User: The target is an ABC transporter ATP-binding protein: MKVDVLRSKIGIVNQESILFNGTVAENISFGKPDATREEIIEAAKIANAHKFIEELENGYDTQIGERGNKLSGGQKQRVSIARAILKNPDILILDEATSALDTESEKLVQEALNKLMADRTSLVIAHRLSTIRNADEIIVLSKGEIIERGTHEALLSKGGTYAYLSSLQGIS

The starting design is a 79-residue minibinder: MSEEELEELENEYFFIVIKRPPDESEESEENLRILREAIDKLDVEFTGPPELNTSAEILEFATNFIRERMEEEEEEEEQ

This is the structural model for those sequences.
């Protein structure tokens, strides 16, 4: 199998969403170069990006990236989510971080991430207890070390660090 | 516990999770095994307290491992 086919099987979304120099449309279609404008728009709608893209001076033809229009962190992240939706990967690797976003952007990003993850096997750096609780396996890291692994129920039964952190969220 | 103390505690930990879709396809199961292997390899590679490990470094490591693993699997199938 060719390397290009193998690379199409993995989708990546992270908080430091790297946008390439080019238009919004080019950034979204990076993983599917033959995508039609309609397919690009549909991916953007699923990612909750369509509305802000239409508000840009040149819409989907707006130049972005290091030298182009400045997008907020939440806007960059939703463009990256649209890119992943359009690519339609078999395996998703993502960072769920939204801590640098305002409340409205945080909501829009989280909704888009949930849609992206719904039908795909994923490895997630998780920041939401709801994401963590429902996982098939949870890996707890502290200071660069894996200190616990298991399901929500198993880790609660052990009464270790995960159980303690979970109880603090329930108390507060 | 004060809000300050709770915030510091939450900042000391972060979580990697593995999720599968609700289907039970063989592809979904194989993908899950590959992700678990990536975590097992991460555990070996990150022994000790590397204070500078970031989410970006973890994502890059996992991505590279998974890509290599899928390439190996497809070569074996072609035999």
């Amino acid at each position: 199998m060719k390397v290009d086919v193998l690379r199409s099987k993995i989708g990546i979304v992270n908080q430091e969403s790297i946008l390439f120099n080019g238009t919004v449309a080019e950034n979204i279609s990076f993983g599917k170069p033959d995508a039609t404008r309609e397919e690009i728009i549909e991916a953007a709608k699923i990612a909750n990006a369509h509305k802000f893209i239409e508000e840009l001076e040149n819409g989907y033809d707006t130049q972005i990236g290091e030298r182009g229009n400045k997008l907020s962190g939440g806007q960059k992240q939703r463009v990256s989510i649209a890119r992943a939706i359009l690519k339609n990967p078999d395996i998703l690797i993502l960072d769920e971080a939204t801590s640098a976003l305002d409340t409205e952007s945080e909501k829009l990003v989280q909704e888009a991430l949930n849609k992206l993850m719904a039908d795909r096997t994923s490895l997630v750096i998780a920041h939401r207890l709801s994401t963590i609780r429902n996982a098939d396996e949870i890996i707890v890291l502290s200071k660069g070390e894996i200190i616990e692994r298991g399901t929500h129920e198993a880790l609660l039964s052990k009464g270790g660090t995960y159980a303690y952190l979970s109880s603090l969220q329930g108390i507060s | 516990m004060s809000e300050e103390e709770l915030e510091e505690l939450e900042n000391e930990y972060f979580f990697i999770v593995i999720k599968r879709p609700p289907d039970e396809s063989e592809e979904s199961e194989e993908n899950l095994r590959i992700l678990r292997e990536a975590i097992d390899k991460l555990d070996v590679e990150f022994t000790g307290p590397p204070e500078l490990n970031t989410s970006a470094e973890i994502l890059e490591f996992a991505t590279n491992f998974i890509r290599e693993r899928m390439e190996e699997e497809e070569e074996e199938e072609e035999q």

How does it sit on the target?

Model: All structures and binding effects here are computed predictions, not experimental measurements. The binder's strand, F14 to K19, forms backbone hydrogen bonds with target segments S122 to A126 and D136 to L141. Its first helix lies against target Y164, L165 and L168. The second covers target I91, L123 and I139 and forms salt bridges with target E137 and R149. The third runs from target I125 and I93 toward the target's N-terminus. This is the initial working design.

User: What's the binding outcome of the binder replacements G48N/P50V?

Model: No meaningful shift is predicted, so neither is kept. Binder loop residues G48 and P50 only graze target G144, with P50 also brushing target K143. Their replacements make no lasting contact, but there was apparently little to lose.

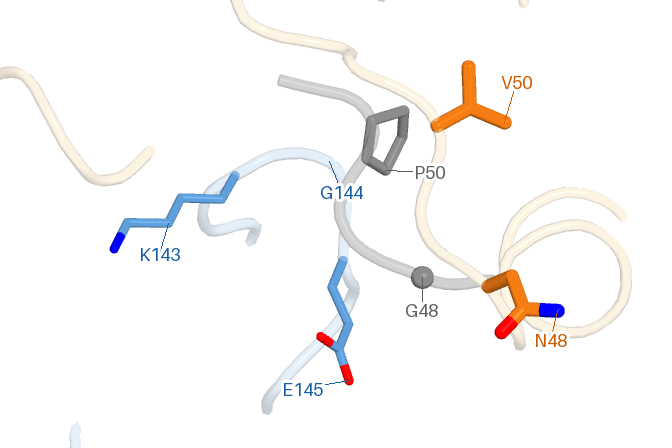
G48N/P50V near target K143, G144 and E145, with old side chains gray, new ones orange and target residues blue. Throughout, dashed lines are the polar contacts of just the one model drawn; the text follows the consensus of the predictions, so the two can differ.

User: How would you characterise the impact of E78D on the bound state?

Model: Its modelled stability is essentially unaltered, and E78 stays. At the end of the binder's third helix, glutamate hydrogen-bonds to the backbone of target M1. The shorter aspartate loses that bond, which suggests it contributes little.

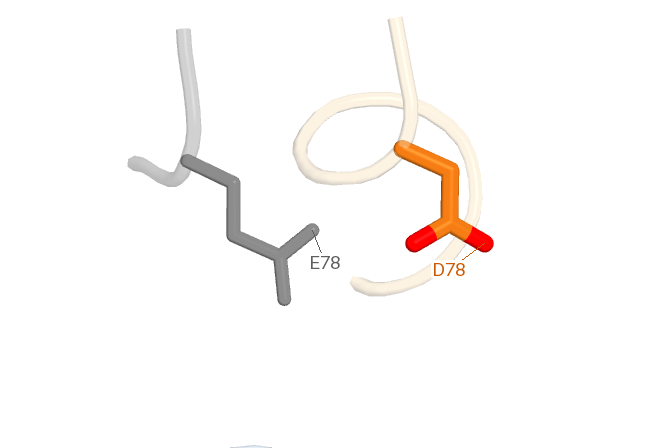
E78D, with the old binder overlaid on the new pose.

User: Any binding penalty from N31P/L35D?

Model: Yes, a predicted penalty, so both are dropped. In the binder's second helix, N31 rests on target I91 and T121, and proline loses both. Binder L35 covers target I91, T121, S122 and L123, while aspartate retains only I91. Proline may disturb the helix, and burying a charge is costly, but the two effects can't be separated here.

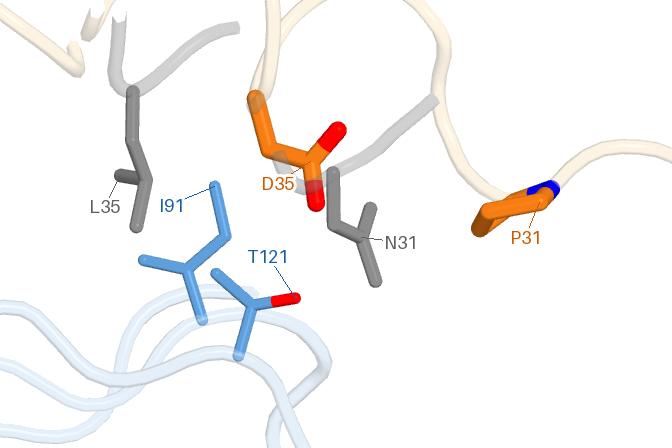
N31P/L35D beside target I91 and T121, with the old binder overlaid on the new pose.

User: Would P21E/I66N bind any differently from the working design?

Model: Yes, more weakly by prediction, so neither carries forward. Binder loop residue P21 touches target D119, R120 and T121; glutamate keeps the first two and makes a backbone hydrogen bond to T121. In the third helix, binder I66 meets target I10, I91 and I93, whereas asparagine reaches only I10. A polar amide probably suits these isoleucines poorly, though either replacement could be responsible.

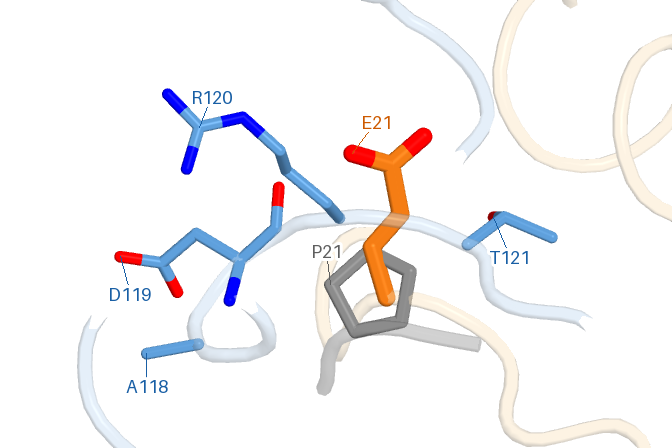
P21E beside target D119, R120 and T121.

User: E10F: good idea or bad idea for binding?

Model: Good idea, as predicted affinity rises. E10, in the binder's first helix, only brushes target Q169, while phenylalanine settles against target L165 and Q169. Covering the leucine with a nonpolar side chain plausibly explains the gain, despite contacts lost elsewhere. E10F joins the working design.

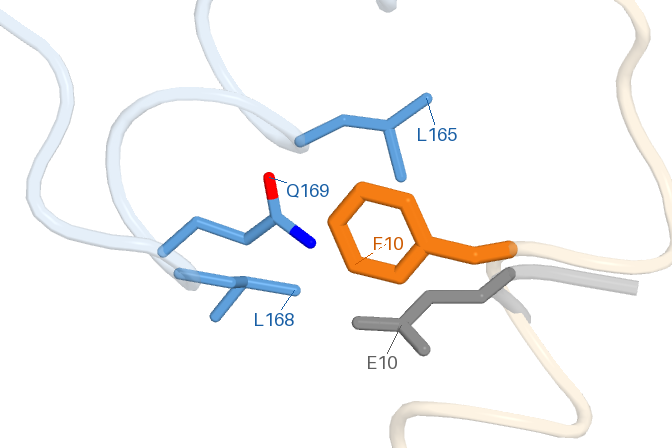
E10F beside target L165, L168 and Q169.

User: Briefly: F15Y/R67A and binding?

Model: No appreciable effect is predicted, and neither is kept. At binder strand position 15, tyrosine preserves the backbone bond to target A126 and contact with target I132 and V140, while its other packing moves from target Y162 and L165 to A126 and L129. Binder R67 only skims target I10, and alanine is similarly peripheral.

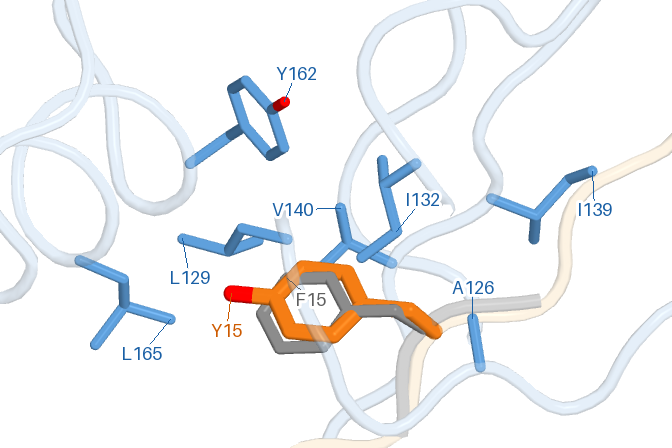
F15Y among target A126, L129, I132, V140, Y162 and L165.

User: What's the binding outcome of D43E?

Model: No meaningful shift is computed, so D43 stays. Both acids touch target I146 from the binder's second helix, and the longer glutamate adds a salt bridge to target R149. The cost of shedding water may offset that attraction.

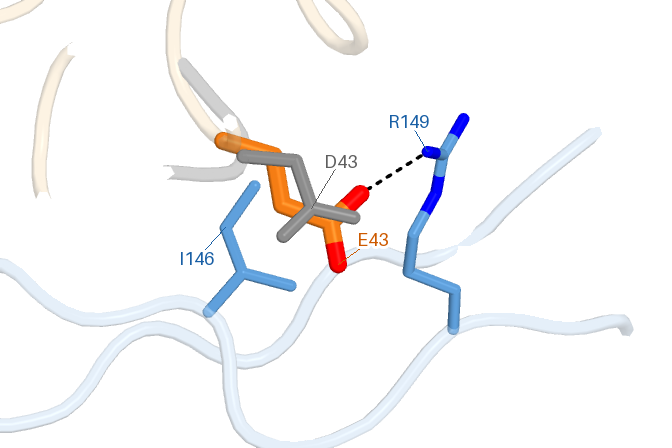
D43E beside target I146 and R149.

User: How does L35G affect the bound state?

Model: The modelled bound state is destabilised, so L35 stays. In the working design, this leucine lies across target T121, S122 and L123, whereas glycine hardly reaches L123. Lost packing and a more flexible second helix are likely causes. This replacement stands alone, so it ties the loss to position 35.

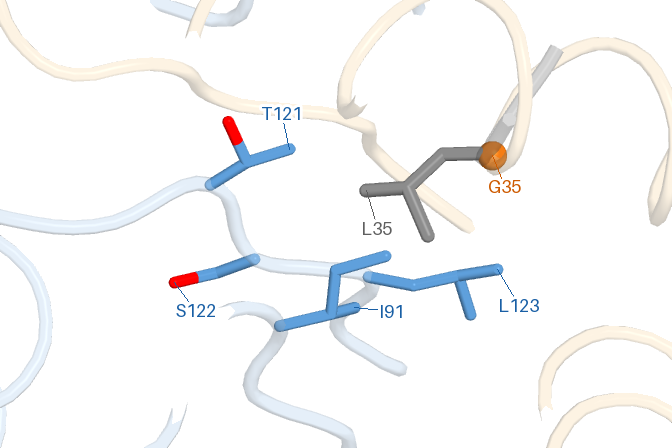
L35G beside target I91, T121, S122 and L123.

User: Any binding penalty from E74D?

Model: None is predicted, and no bonus either, so E74 stays. This third-helix glutamate currently touches target L6 and forms a salt bridge with target R7. Aspartate merely grazes that leucine, suggesting these contacts are dispensable.

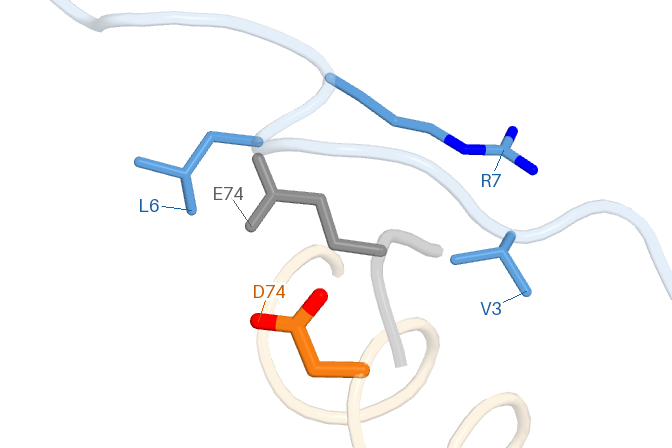
E74D near target V3, L6 and R7.

User: Would F10L bind any differently from the working design?

Model: No, essentially no differently in the predictions, and F10 stays. Leucine contacts target L165 and Q169 just as phenylalanine does. The site seems to reward hydrophobic bulk without needing an aromatic ring.

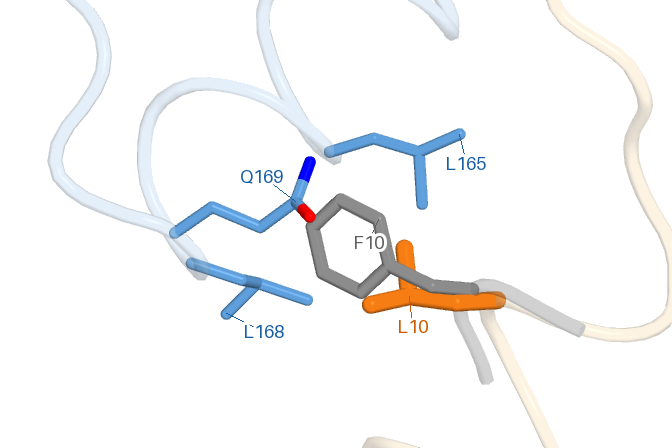
F10L beside target L165, L168 and Q169.

User: V17G/I66V: good idea or bad idea for binding?

Model: Good idea, as computed affinity rises, and both join E10F in the working design. At binder strand position 17, glycine keeps the backbone bond to target V124 but gives up valine's packing against target V124, A126, I132, A135 and I138. At binder position 66, valine keeps target I10 and loses I93.

These losses don't explain an improvement. Binder F10 and F15 newly reach target L129, although F15 leaves target I132 and Y162, so the binder may settle differently. Neither replacement can be credited alone.

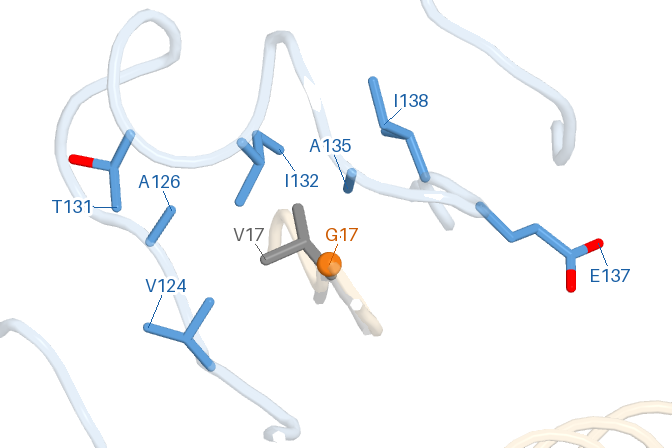
V17G among target V124, A126, I132, A135 and I138.

User: Briefly: D43E and binding, in this working design?

Model: No real effect is predicted, so D43 stays. The binder's aspartate now already touches target I146 and pairs with target R149, and glutamate reproduces both interactions.

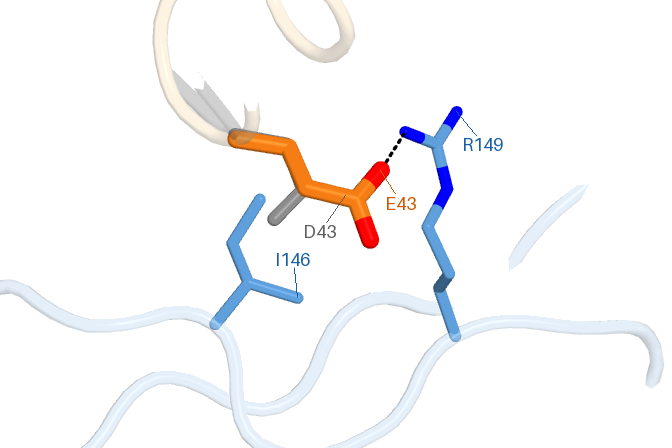
D43E next to target I146 and R149.

User: What's the binding outcome of D43E/E74L?

Model: No meaningful shift is expected, and neither is adopted. Binder E43 again keeps target I146 and R149. Binder E74 now has no persistent partner, and leucine there reaches target L6, perhaps too peripheral a contact to matter.

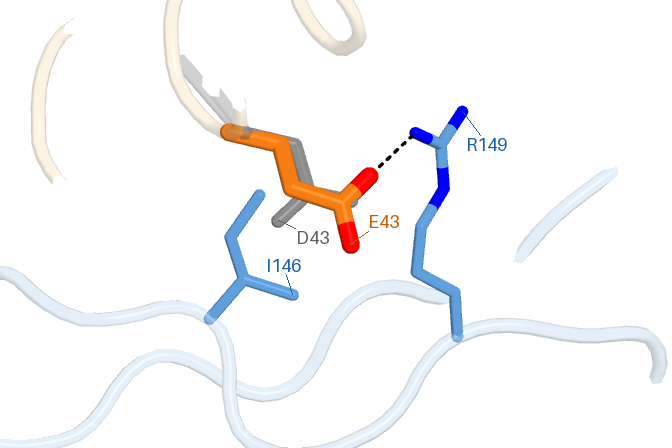
D43E with target I146 and R149.

User: How would you characterise the impact of L59M on the bound state?

Model: Its predicted stability is about the same, so L59 stays. From the binder's third helix, either side chain nestles against target N14, I93, L94 and I125, consistent with their similar size and nonpolar character.

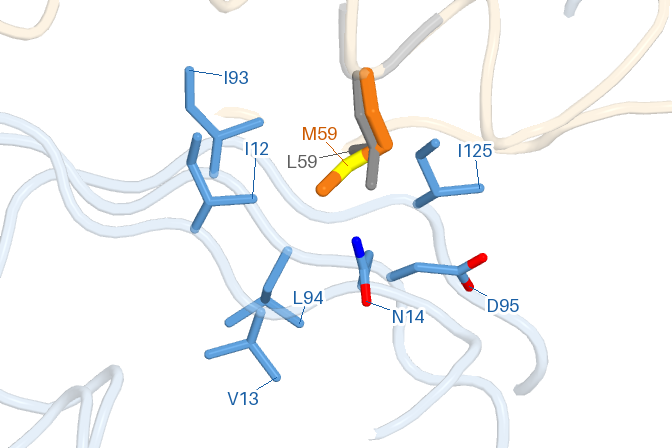
L59M among target N14, I93, L94 and I125.

User: Any binding penalty from R67F?

Model: Neither a penalty nor a bonus is predicted, so R67 stays. The binder's arginine scarcely meets target I10, while phenylalanine lies against target V3, L6, R7 and I10. The contacts don't explain why this extra packing brings no gain.

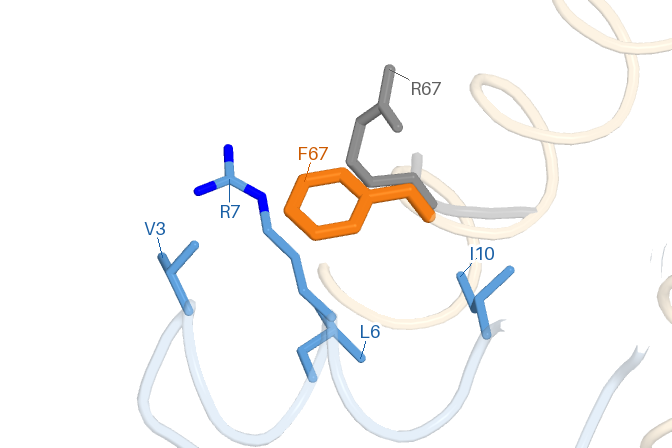
R67F beside target V3, L6, R7 and I10.

User: Would E74L alone bind any differently from the working design?

Model: No, modelled binding is essentially the same, and E74 stays. Neither side chain holds a lasting target contact here, so the leucine's earlier contact with target L6 looks unreliable.

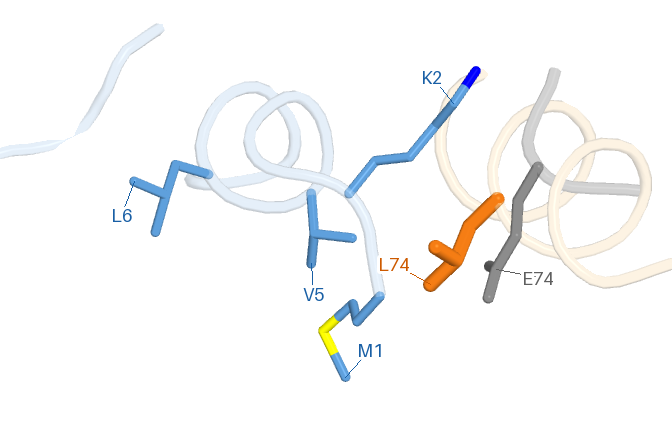
E74L near target M1, K2, V5 and L6.

User: Which design is best overall?

Model: The one carrying E10F/V17G/I66V, predicted to bind far better than the start, with a confidently modelled interface: MSEEELEELFNEYFFIGIKRPPDESEESEENLRILREAIDKLDVEFTGPPELNTSAEILEFATNFVRERMEEEEEEEEQ

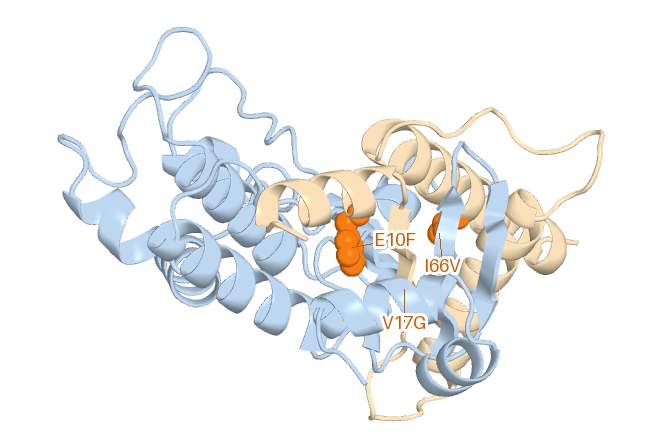
The whole final complex, with the target pale blue, the binder pale orange and side chains that differ from the start as orange spheres.

User: What does this target want from a binder?

Model: The predictions favor a backbone-paired strand at binder positions 14 to 19, surrounded by nonpolar packing. The clearest side-chain preferences are phenylalanine or leucine at binder position 10, against target L165 and Q169, and leucine at 35, against target L123. Binder position 59 accepts leucine or methionine, 15 appears to accept phenylalanine or tyrosine, and 43 takes either acid beside target R149. Glycine at 17 and valine at 66 are supported only as a pair.

The predictions argue against glycine at binder position 35, and against N31P/L35D and P21E/I66N, both of which put a polar group on a hydrophobic patch. The replacements at binder positions 48, 50, 67, 74 and 78 change little, even when they add contacts.